# Designing a nanobody against a Xanthomonadales DUF6948 domain-containing protein

Target, possibly a single domain of the protein: MTAKKTASRPVIVCTEHRGVFFGYADDTSGNTIKLERARMAIRFGTTRGLVELAETGPTSSSKVSARADVDIRKVTAVFEVTPAAVEKWENA

Starting nanobody, numbered sequentially along the chain: QVQLQESGGGLVQAGGSLRLSCAASGNISSIDYMGWYRQAPGKEREFVAAIYSNGRIFYADSVKGRFTISRDNAKNTVYLQMNSLKPEDTAVYYCASDWRSYWGQGTQVTVSS

Predicted starting complex, target first:
């Protein structure tokens, strides 16, 4: 018997040490989240802070890391990311 | 594996309408998201519209009020009804699922002035 798998979805994950990561996760219910193809926000480049990164995505003033798979520990918040914002994160 | 097949593209005059279809097959029980993207020559691919498994719908600002996304769960098919088409809507339209993990081959939409 095979349990039904939840599809990976885009999220922003915040950590105790002020990390802000965009990536894809299939389970966000715990303090540890596996993110695929994650990118860290090095500089937000926004006028409305973190929420703008989730709603409309990084701007020309933002700086984001290269992609990596990461196990995020000490999660403090998880944000849903809009489809429009996802495109900005992927093209940044 | 999920396979996506777009159809319904073509040539239409400005002000006209087209309906695109995206049929999904394979391991479709886990799909959370299906969406439409488009890419004009020499431009970045951009988001157009999406529908989530829970029924939430999002549109790009450039198509709100003109395009309508819908889903037929019995056919595992998502539709994009495109009304009041403009020349700037000319692009290859791609269907995608699972947040860009699976893509169709694309269908050309050309809107003549």
């Amino acid at each position: 018997m095979t349990a039904k798998k939840t599809a990976s979805r885009p999220v922003i994950v915040c950590t105790e040490h002020r990390g802000v990561f965009f990536g894809y996760a299939d389970d966000t219910s715990g303090n540890t989240i596996k993110l695929e193809r994650a990118r860290m926000a090095i500089r937000f480049g926004t006028t409305r802070g973190l929420v703008e990164l989730a709603e409309t995505g990084p701007t020309s003033s933002s700086k984001v890391s290269a992609r990596a798979d990461v196990d995020i520990r000490k999660v403090t918040a998880v944000f849903e990311v809009t489809p429009a914002a996802v495109e900005k994160w992927e093209n940044a | 594996q999920v396979q996506l097949q777009e159809s319904g593209g073509g040539l239409v005059q400005a002000g006209g309408s087209l309906r695109l279809s995206c049929a999904a097959s394979g391991n479709i029980s886990s799909i959370d998201y299906m969406g439409w993207y488009r890419q004009a020559p020499g431009k970045e691919r951009e988001f157009v519209a999406a529908i989530y498994s829970n029924g939430r719908i999002f549109y790009a600002d450039s198509v709100k009020g003109r395009f309508t996304i819908s889903r037929d769960n019995a056919k595992n098919t998502v539709y994009l009804q495109m009304n009041s088409l403009k020349p700037e809507d000319t692009a290859v339209y791609y269907c995608a699922s699972d947040w860009r993990s699976y893509w169709g081959q694309g269908t050309q939409v050309t809107v003549s002035s």

All structures and binding effects here are computational predictions, not measurements.

## Candidate 1

After S29V/A50G/S101R, how well does the nanobody bind? Probably better than the starting design, so this candidate becomes the parent for further mutations.

In CDR3, Ser101 has no steady contact, whereas Arg101 forms a salt bridge with the target's Glu36, though it also nears the like-charged Arg37. In CDR2, Gly50 gives up alanine's packing against the target's Pro83, and the nanobody's Tyr52 loses that contact too. Position 29, in CDR1, makes no lasting contact either way. The gain cannot be assigned to any single mutation.

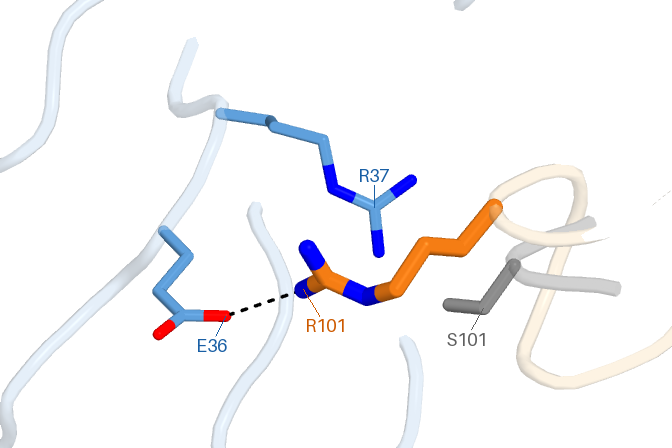
S101R beside the target's Glu36 and Arg37, with the old side chain gray, the new one orange and target residues blue. These views use one predicted model apiece and draw its polar contacts as dashes; the discussion ignores those that don't recur across predictions.

## Candidate 2

What affinity change is expected for D98E? None to speak of, and the parent stays.

Asp98 in CDR3 only grazes the target's Ser8 and Arg37, and Glu98 grazes just Arg37. Lengthening the side chain keeps the charge without creating a firm contact.

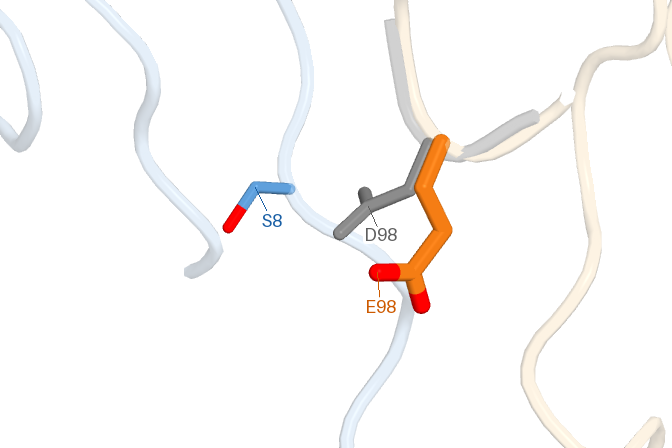
D98E with the target's Ser8.

## Candidate 3

Is R56Y a good or bad idea for binding? Neither, really: predicted binding holds steady, and Arg56 is kept.

Tyrosine at this CDR2 position loses the salt bridge to the target's Glu80 and finds no replacement. Elsewhere, the nanobody's Tyr37 gains a hydrogen bond to the target's Glu87, while its Phe47 and Phe58 lose contact with Pro83 and Thr82, respectively. Either these changes offset one another or the bridge contributes little.

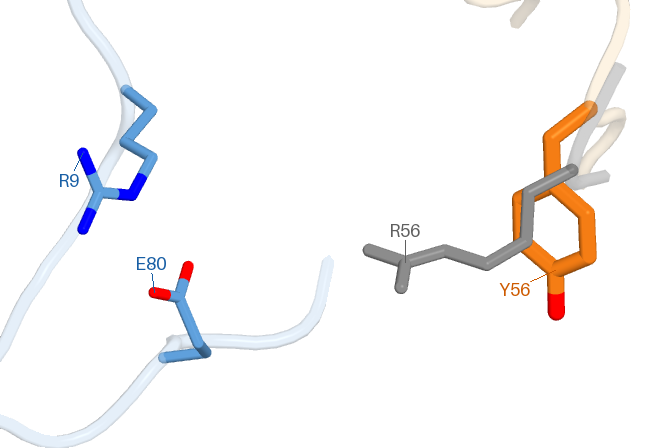
R56Y with the target's Arg9 and Glu80.

## Candidate 4

Is there any binding penalty from F58W? None is predicted, and no bonus either, so Phe58 remains.

Both aromatic side chains at this CDR2 position rest against the target's Thr82 and Pro83. The larger ring apparently fits but reaches nothing new.

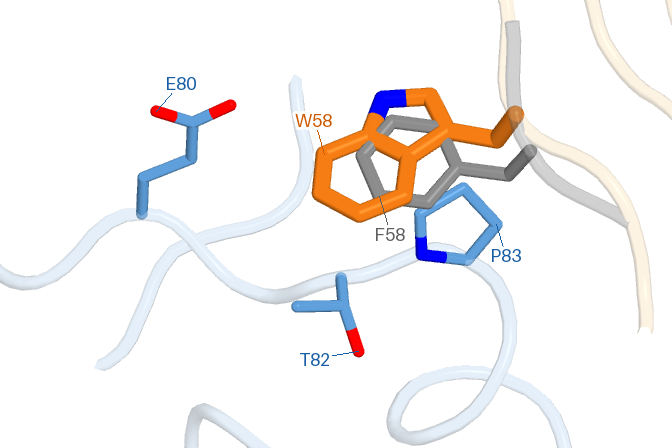
F58W with the target's Glu80, Thr82 and Pro83.

## Candidate 5

Does Y33K damage binding? In the prediction it does, severely, and the mutation is dropped.

Tyr33 in CDR1 lies against the target's Pro83, a pairing that suits an aromatic ring. With lysine, the complex has no reliable modelled arrangement. A plausible reason is that a charged side chain is poorly tolerated beside this nonpolar patch.

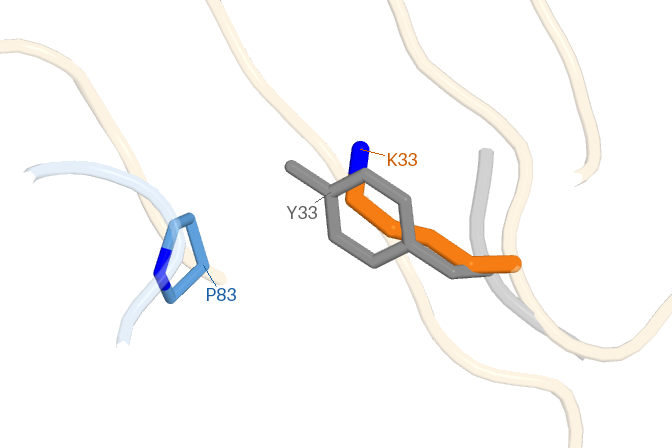
Y33K with the target's Pro83.

## Candidate 6

Is R101D expected to enhance or reduce affinity? Neither, so the parent keeps Arg101.

The nanobody's Arg101 pairs with the target's Glu36 while sitting near Arg37. Asp101 pairs with Arg37 instead. Because the target offers opposite charges side by side, either sign can apparently find a partner.

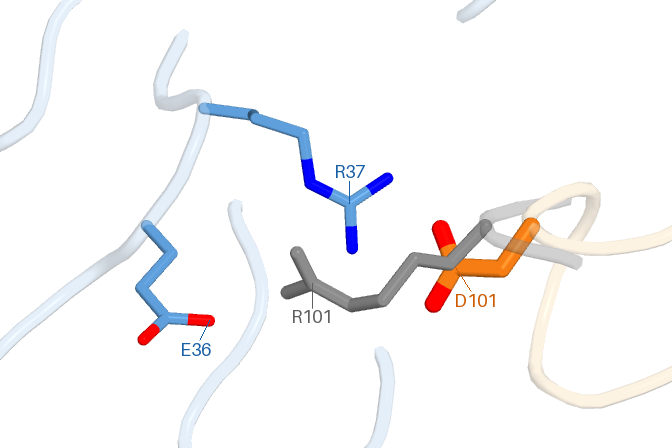
R101D with the target's Glu36 and Arg37.

## Candidate 7

How well does the nanobody bind after R100E? Probably better than before, making this the new parent.

Arg100 in CDR3 forms a salt bridge with the target's Glu87 and packs against Glu90. Glu100 lies against both, placing like charges together, which would ordinarily be unfavorable. However, the nanobody's framework Arg45 now takes over the bridge to Glu87, and its Arg101 packs against the target's Arg37. The benefit may come from this rearrangement, since the glutamate's own contacts do not explain it.

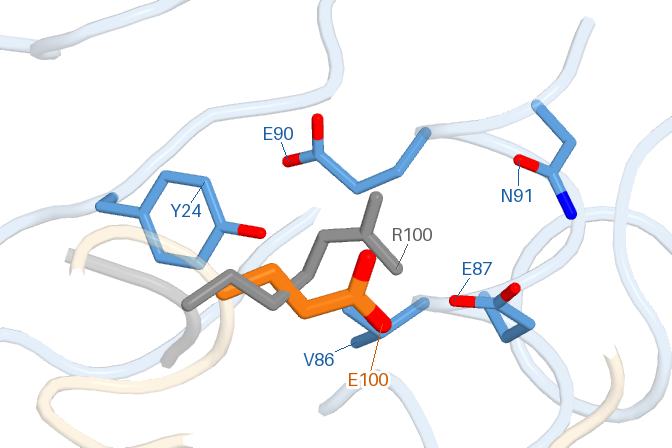
R100E with the target's Tyr24, Val86, Glu87, Glu90 and Asn91.

## Candidate 8

What is the expected affinity change for R56K? Essentially none, and the parent is unchanged.

The nanobody's Lys56 retains the positive charge but not the salt bridge to the target's Glu80. Together with the tyrosine result, this suggests that the bridge is dispensable.

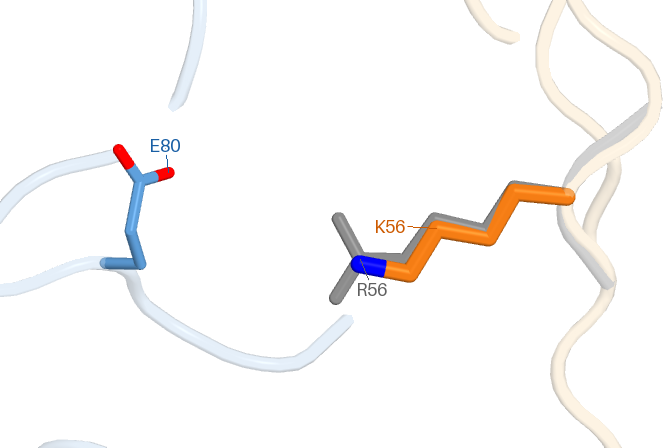
R56K with the target's Glu80.

## Candidate 9

Is V29S a good or bad move? Neither: modelled binding stays level, and Val29 remains.

This restores the original CDR1 serine, and neither side chain holds a contact with the target. Valine therefore seems to have been a passenger in Candidate 1.

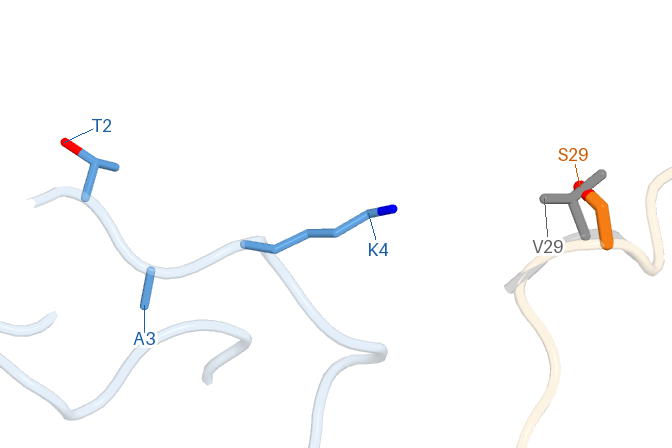
V29S with the target's Thr2, Ala3 and Lys4.

## Candidate 10

Does Y33P carry a binding penalty? The prediction shows neither penalty nor bonus, and Tyr33 is retained.

The nanobody's Pro33 leaves the target's Pro83 and only brushes Ala7 and Ser8. Its Asp32 and Tyr52 now pack against the target's Ala7, and its Glu44 forms a salt bridge with Lys88. Meanwhile, its Phe47 loses the target's Ala84 and Glu87, and its Arg56 loses Glu80. The tyrosine is thus replaceable, perhaps because new contacts compensate.

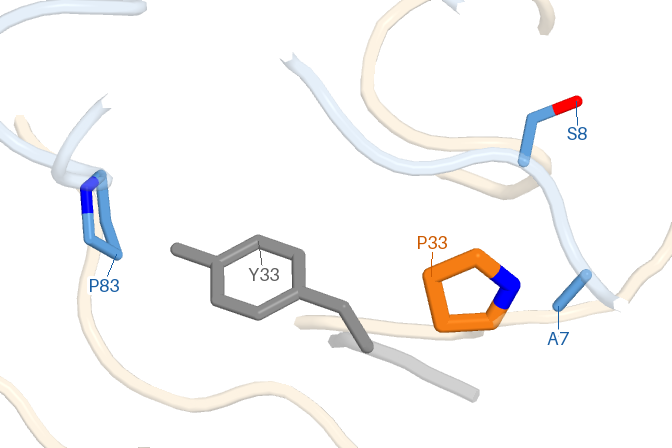
Y33P with the target's Ala7, Ser8 and Pro83.

## Candidate 11

Is binding damaged by D32F/W99K/E100R? Yes, predicted binding suffers greatly, and the parent stands.

In the parent, CDR1's Asp32 just skims the target's Ala7, while CDR3's Trp99 nestles against Pro10, Tyr24, Pro83 and Val86. Glu100 sits by the target's Glu87 and Glu90. The variant cannot be placed with confidence. Putting lysine into tryptophan's hydrophobic site is a likely cause, but the phenylalanine and the reversal of R100E may also contribute.

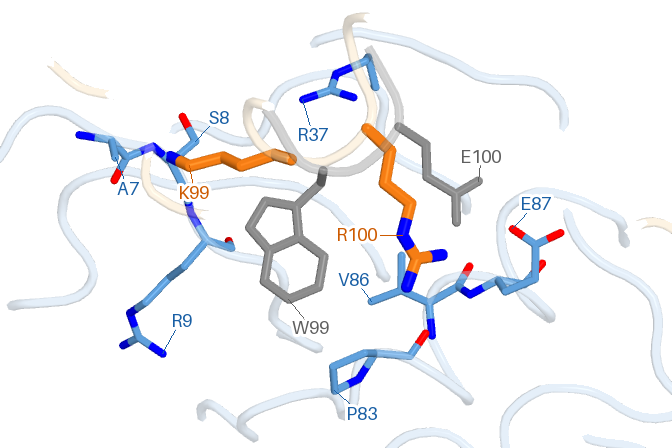
W99K and E100R laid onto the parent's pose, with target residues including Arg37, Pro83, Val86 and Glu87.

## Candidate 12

Should Y33K enhance or reduce affinity in the current parent? It is expected to reduce it sharply, and is again discarded.

The nanobody's Tyr33 still rests on the target's Pro83, and lysine again leaves no dependable binding arrangement. Since proline is tolerated here, the trouble probably lies in what lysine introduces more than in the missing ring.

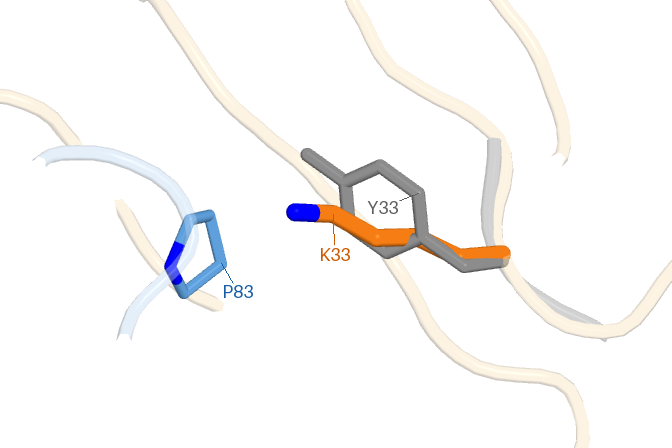
Y33K laid onto the parent's pose, with the target's Pro83.

## Candidate 13

After Y52P/R56M/W99M, how well does the nanobody bind? Probably far less well, so none of these mutations is kept.

The parent's Tyr52 lightly touches the target's Glu80 and Pro83, its Arg56 pairs with Glu80, and its Trp99 covers the hydrophobic patch. No convincing complex emerges for the variant. Methionine lacks tryptophan's broad, flat face, and proline could distort CDR2, but these effects cannot be separated.

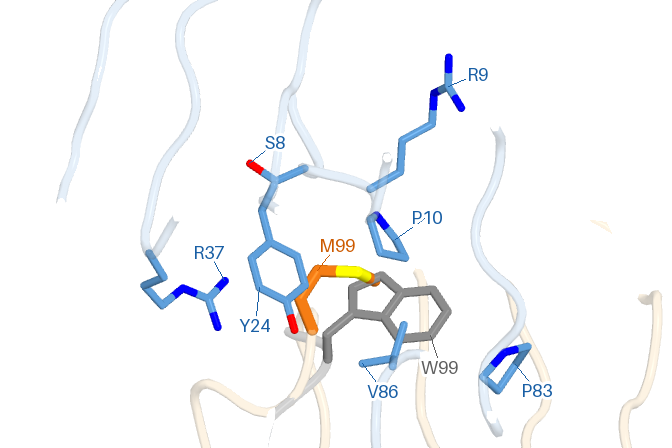
W99M laid onto the parent's pose, with target residues including Pro10, Tyr24, Pro83 and Val86.

## Candidate 14

What affinity change is expected from F58I? A decrease, so Phe58 stays.

Like phenylalanine, the nanobody's Ile58 packs against the target's Pro83. Elsewhere, its Glu100 gains contact with the target's Val86, and its Phe47 loses Glu87. Since tryptophan is tolerated at position 58, a flat aromatic face probably suits the proline better than a branched aliphatic side chain does.

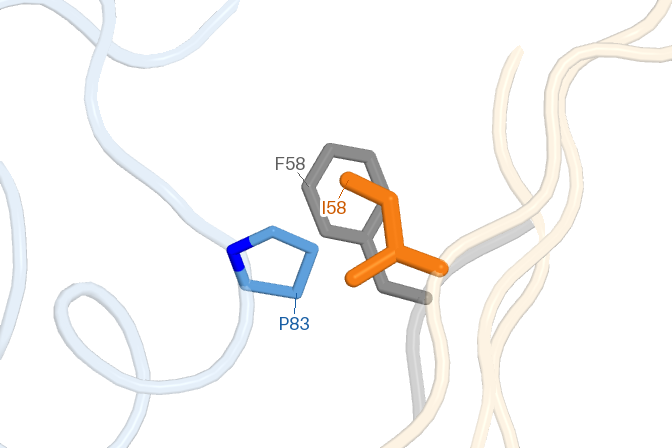
F58I with the target's Pro83.

## Candidate 15

Is Y33S/R56A/D98Y a good or bad idea? A bad one by prediction: binding drops steeply, and the parent is retained.

The mutations remove side chains that contact the target's Pro83 and Glu80, and add bulk where the nanobody's Asp98 grazes the target's Arg37. The variant's position on the target is uncertain. Other replacements of Arg56 are harmless, making positions 33 and 98 likelier suspects, though neither mutation is isolated.

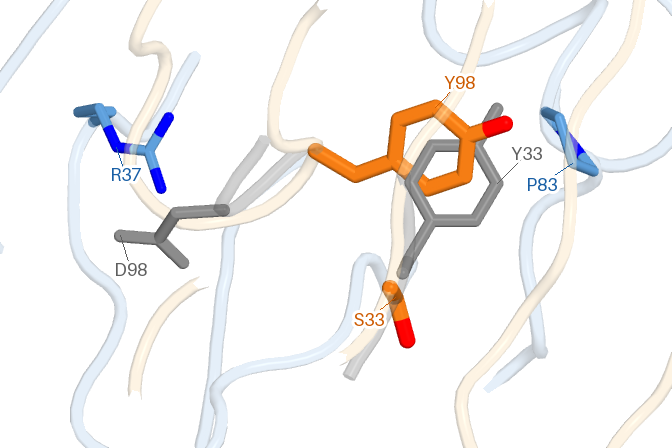
D98Y and Y33S laid onto the parent's pose, with the target's Arg37 and Pro83.

## Candidate 16

Is there a binding penalty from D98G? No, a gain is predicted, and this candidate becomes the parent.

Gly98 gives up aspartate's faint contact with the target's Arg37, and the nanobody shifts. Its Trp99 makes a backbone hydrogen bond to that arginine, its Arg101 forms a salt bridge with the target's Glu87, and its Glu44 packs against Asn91. Its Glu100 also escapes the like charges of the target's Glu87 and Glu90. Glycine's small size and flexibility may let CDR3 settle into a better electrostatic fit.

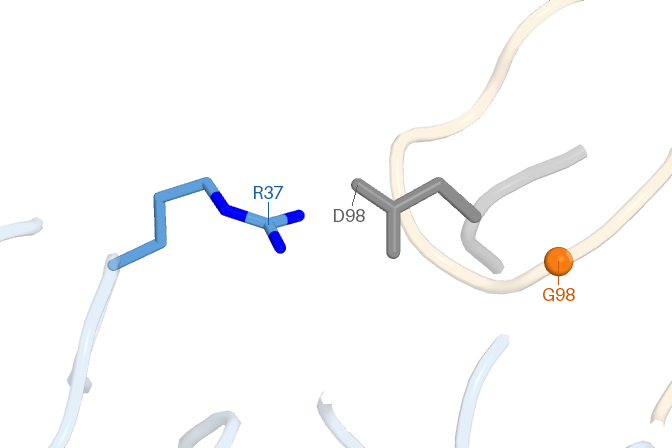
D98G with the target's Arg37.

## Candidate 17

Does Y52L/F58G/R101G harm binding? Yes, modelled binding falls heavily, and the mutations are rejected.

In the parent, Tyr52 packs against the target's Pro83, and Phe58 against Thr82 and Pro83. Its Arg101 pairs with the target's Glu87 and leans on Glu90. The variant has no trustworthy pose, possibly because aromatic packing and charge pairing disappear together.

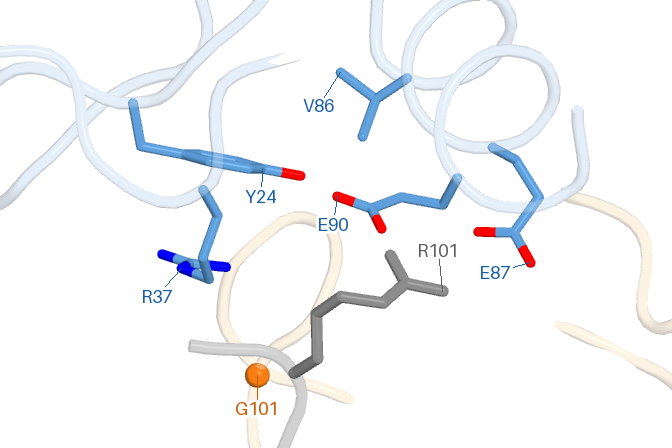
R101G laid onto the parent's pose, with the target's Tyr24, Arg37, Val86, Glu87 and Glu90.

## Candidate 18

Is Y33I/Y52Q/F58L expected to enhance or reduce affinity? To reduce it greatly, so the parent stays.

All the replaced nanobody residues are aromatics touching the target's Pro83, and without them no binding mode is confidently predicted. Isoleucine and leucine remain hydrophobic, which hints that ring shape matters, although the polar glutamine could also be responsible.

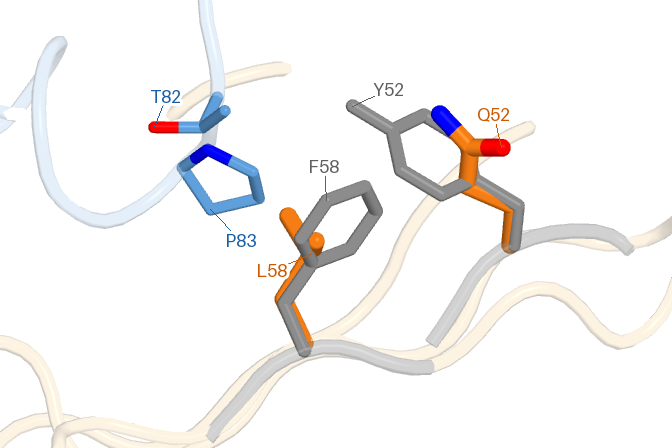
F58L and Y52Q laid onto the parent's pose, with the target's Thr82 and Pro83.

## Candidate 19

How well does the current parent bind after V29S? Probably about as well as before, and Val29 is kept.

Even after the shift in pose, neither valine nor serine at this CDR1 position engages the target steadily.

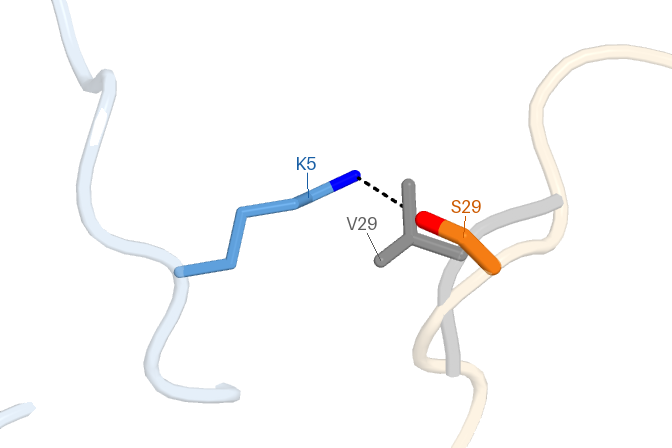
V29S with the target's Lys5.

## What this target wants

The best design is Candidate 16, carrying S29V/A50G/D98G/R100E/S101R. It is predicted to bind far better than the starting nanobody, with moderate confidence in the modelled interface.

Final sequence: QVQLQESGGGLVQAGGSLRLSCAASGNIVSIDYMGWYRQAPGKEREFVAGIYSNGRIFYADSVKGRFTISRDNAKNTVYLQMNSLKPEDTAVYYCASGWERYWGQGTQVTVSS

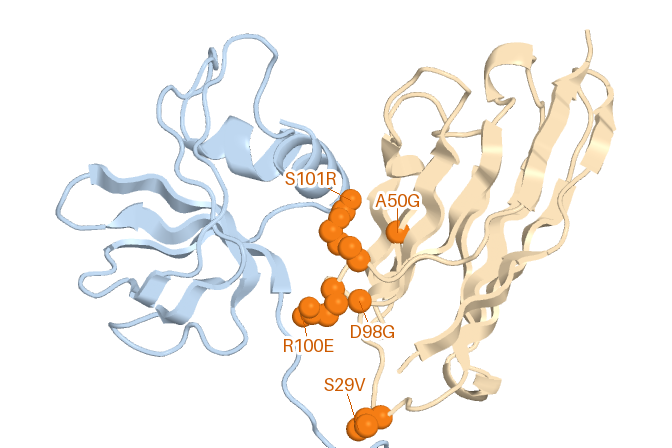
The final complex, with the target pale blue, the nanobody pale orange and side chains that differ from the start as orange spheres.

The predictions favor aromatic side chains around the target's Pro83, supplied by the nanobody's Tyr33, Phe47, Tyr52, Phe58 and Trp99. Position 58 accepts phenylalanine or tryptophan. Trp99 also covers the target's Pro10, Tyr24 and Val86 and appears worth keeping, though it is only ever replaced alongside other mutations.

Beside this patch, the predictions favor glycine at nanobody position 98 and glutamate at 100, which ends up paired with the target's Arg37. Arginines at nanobody positions 45 and 101 meet the target's Glu87, although aspartate serves equally well at 101 in an earlier pose. Positions 29 and 56 tolerate the single substitutions tried.

For predicted binding, the changes to avoid are lysine at 33, isoleucine at 58, and removing several of the aromatic rings around the target's Pro83 at once.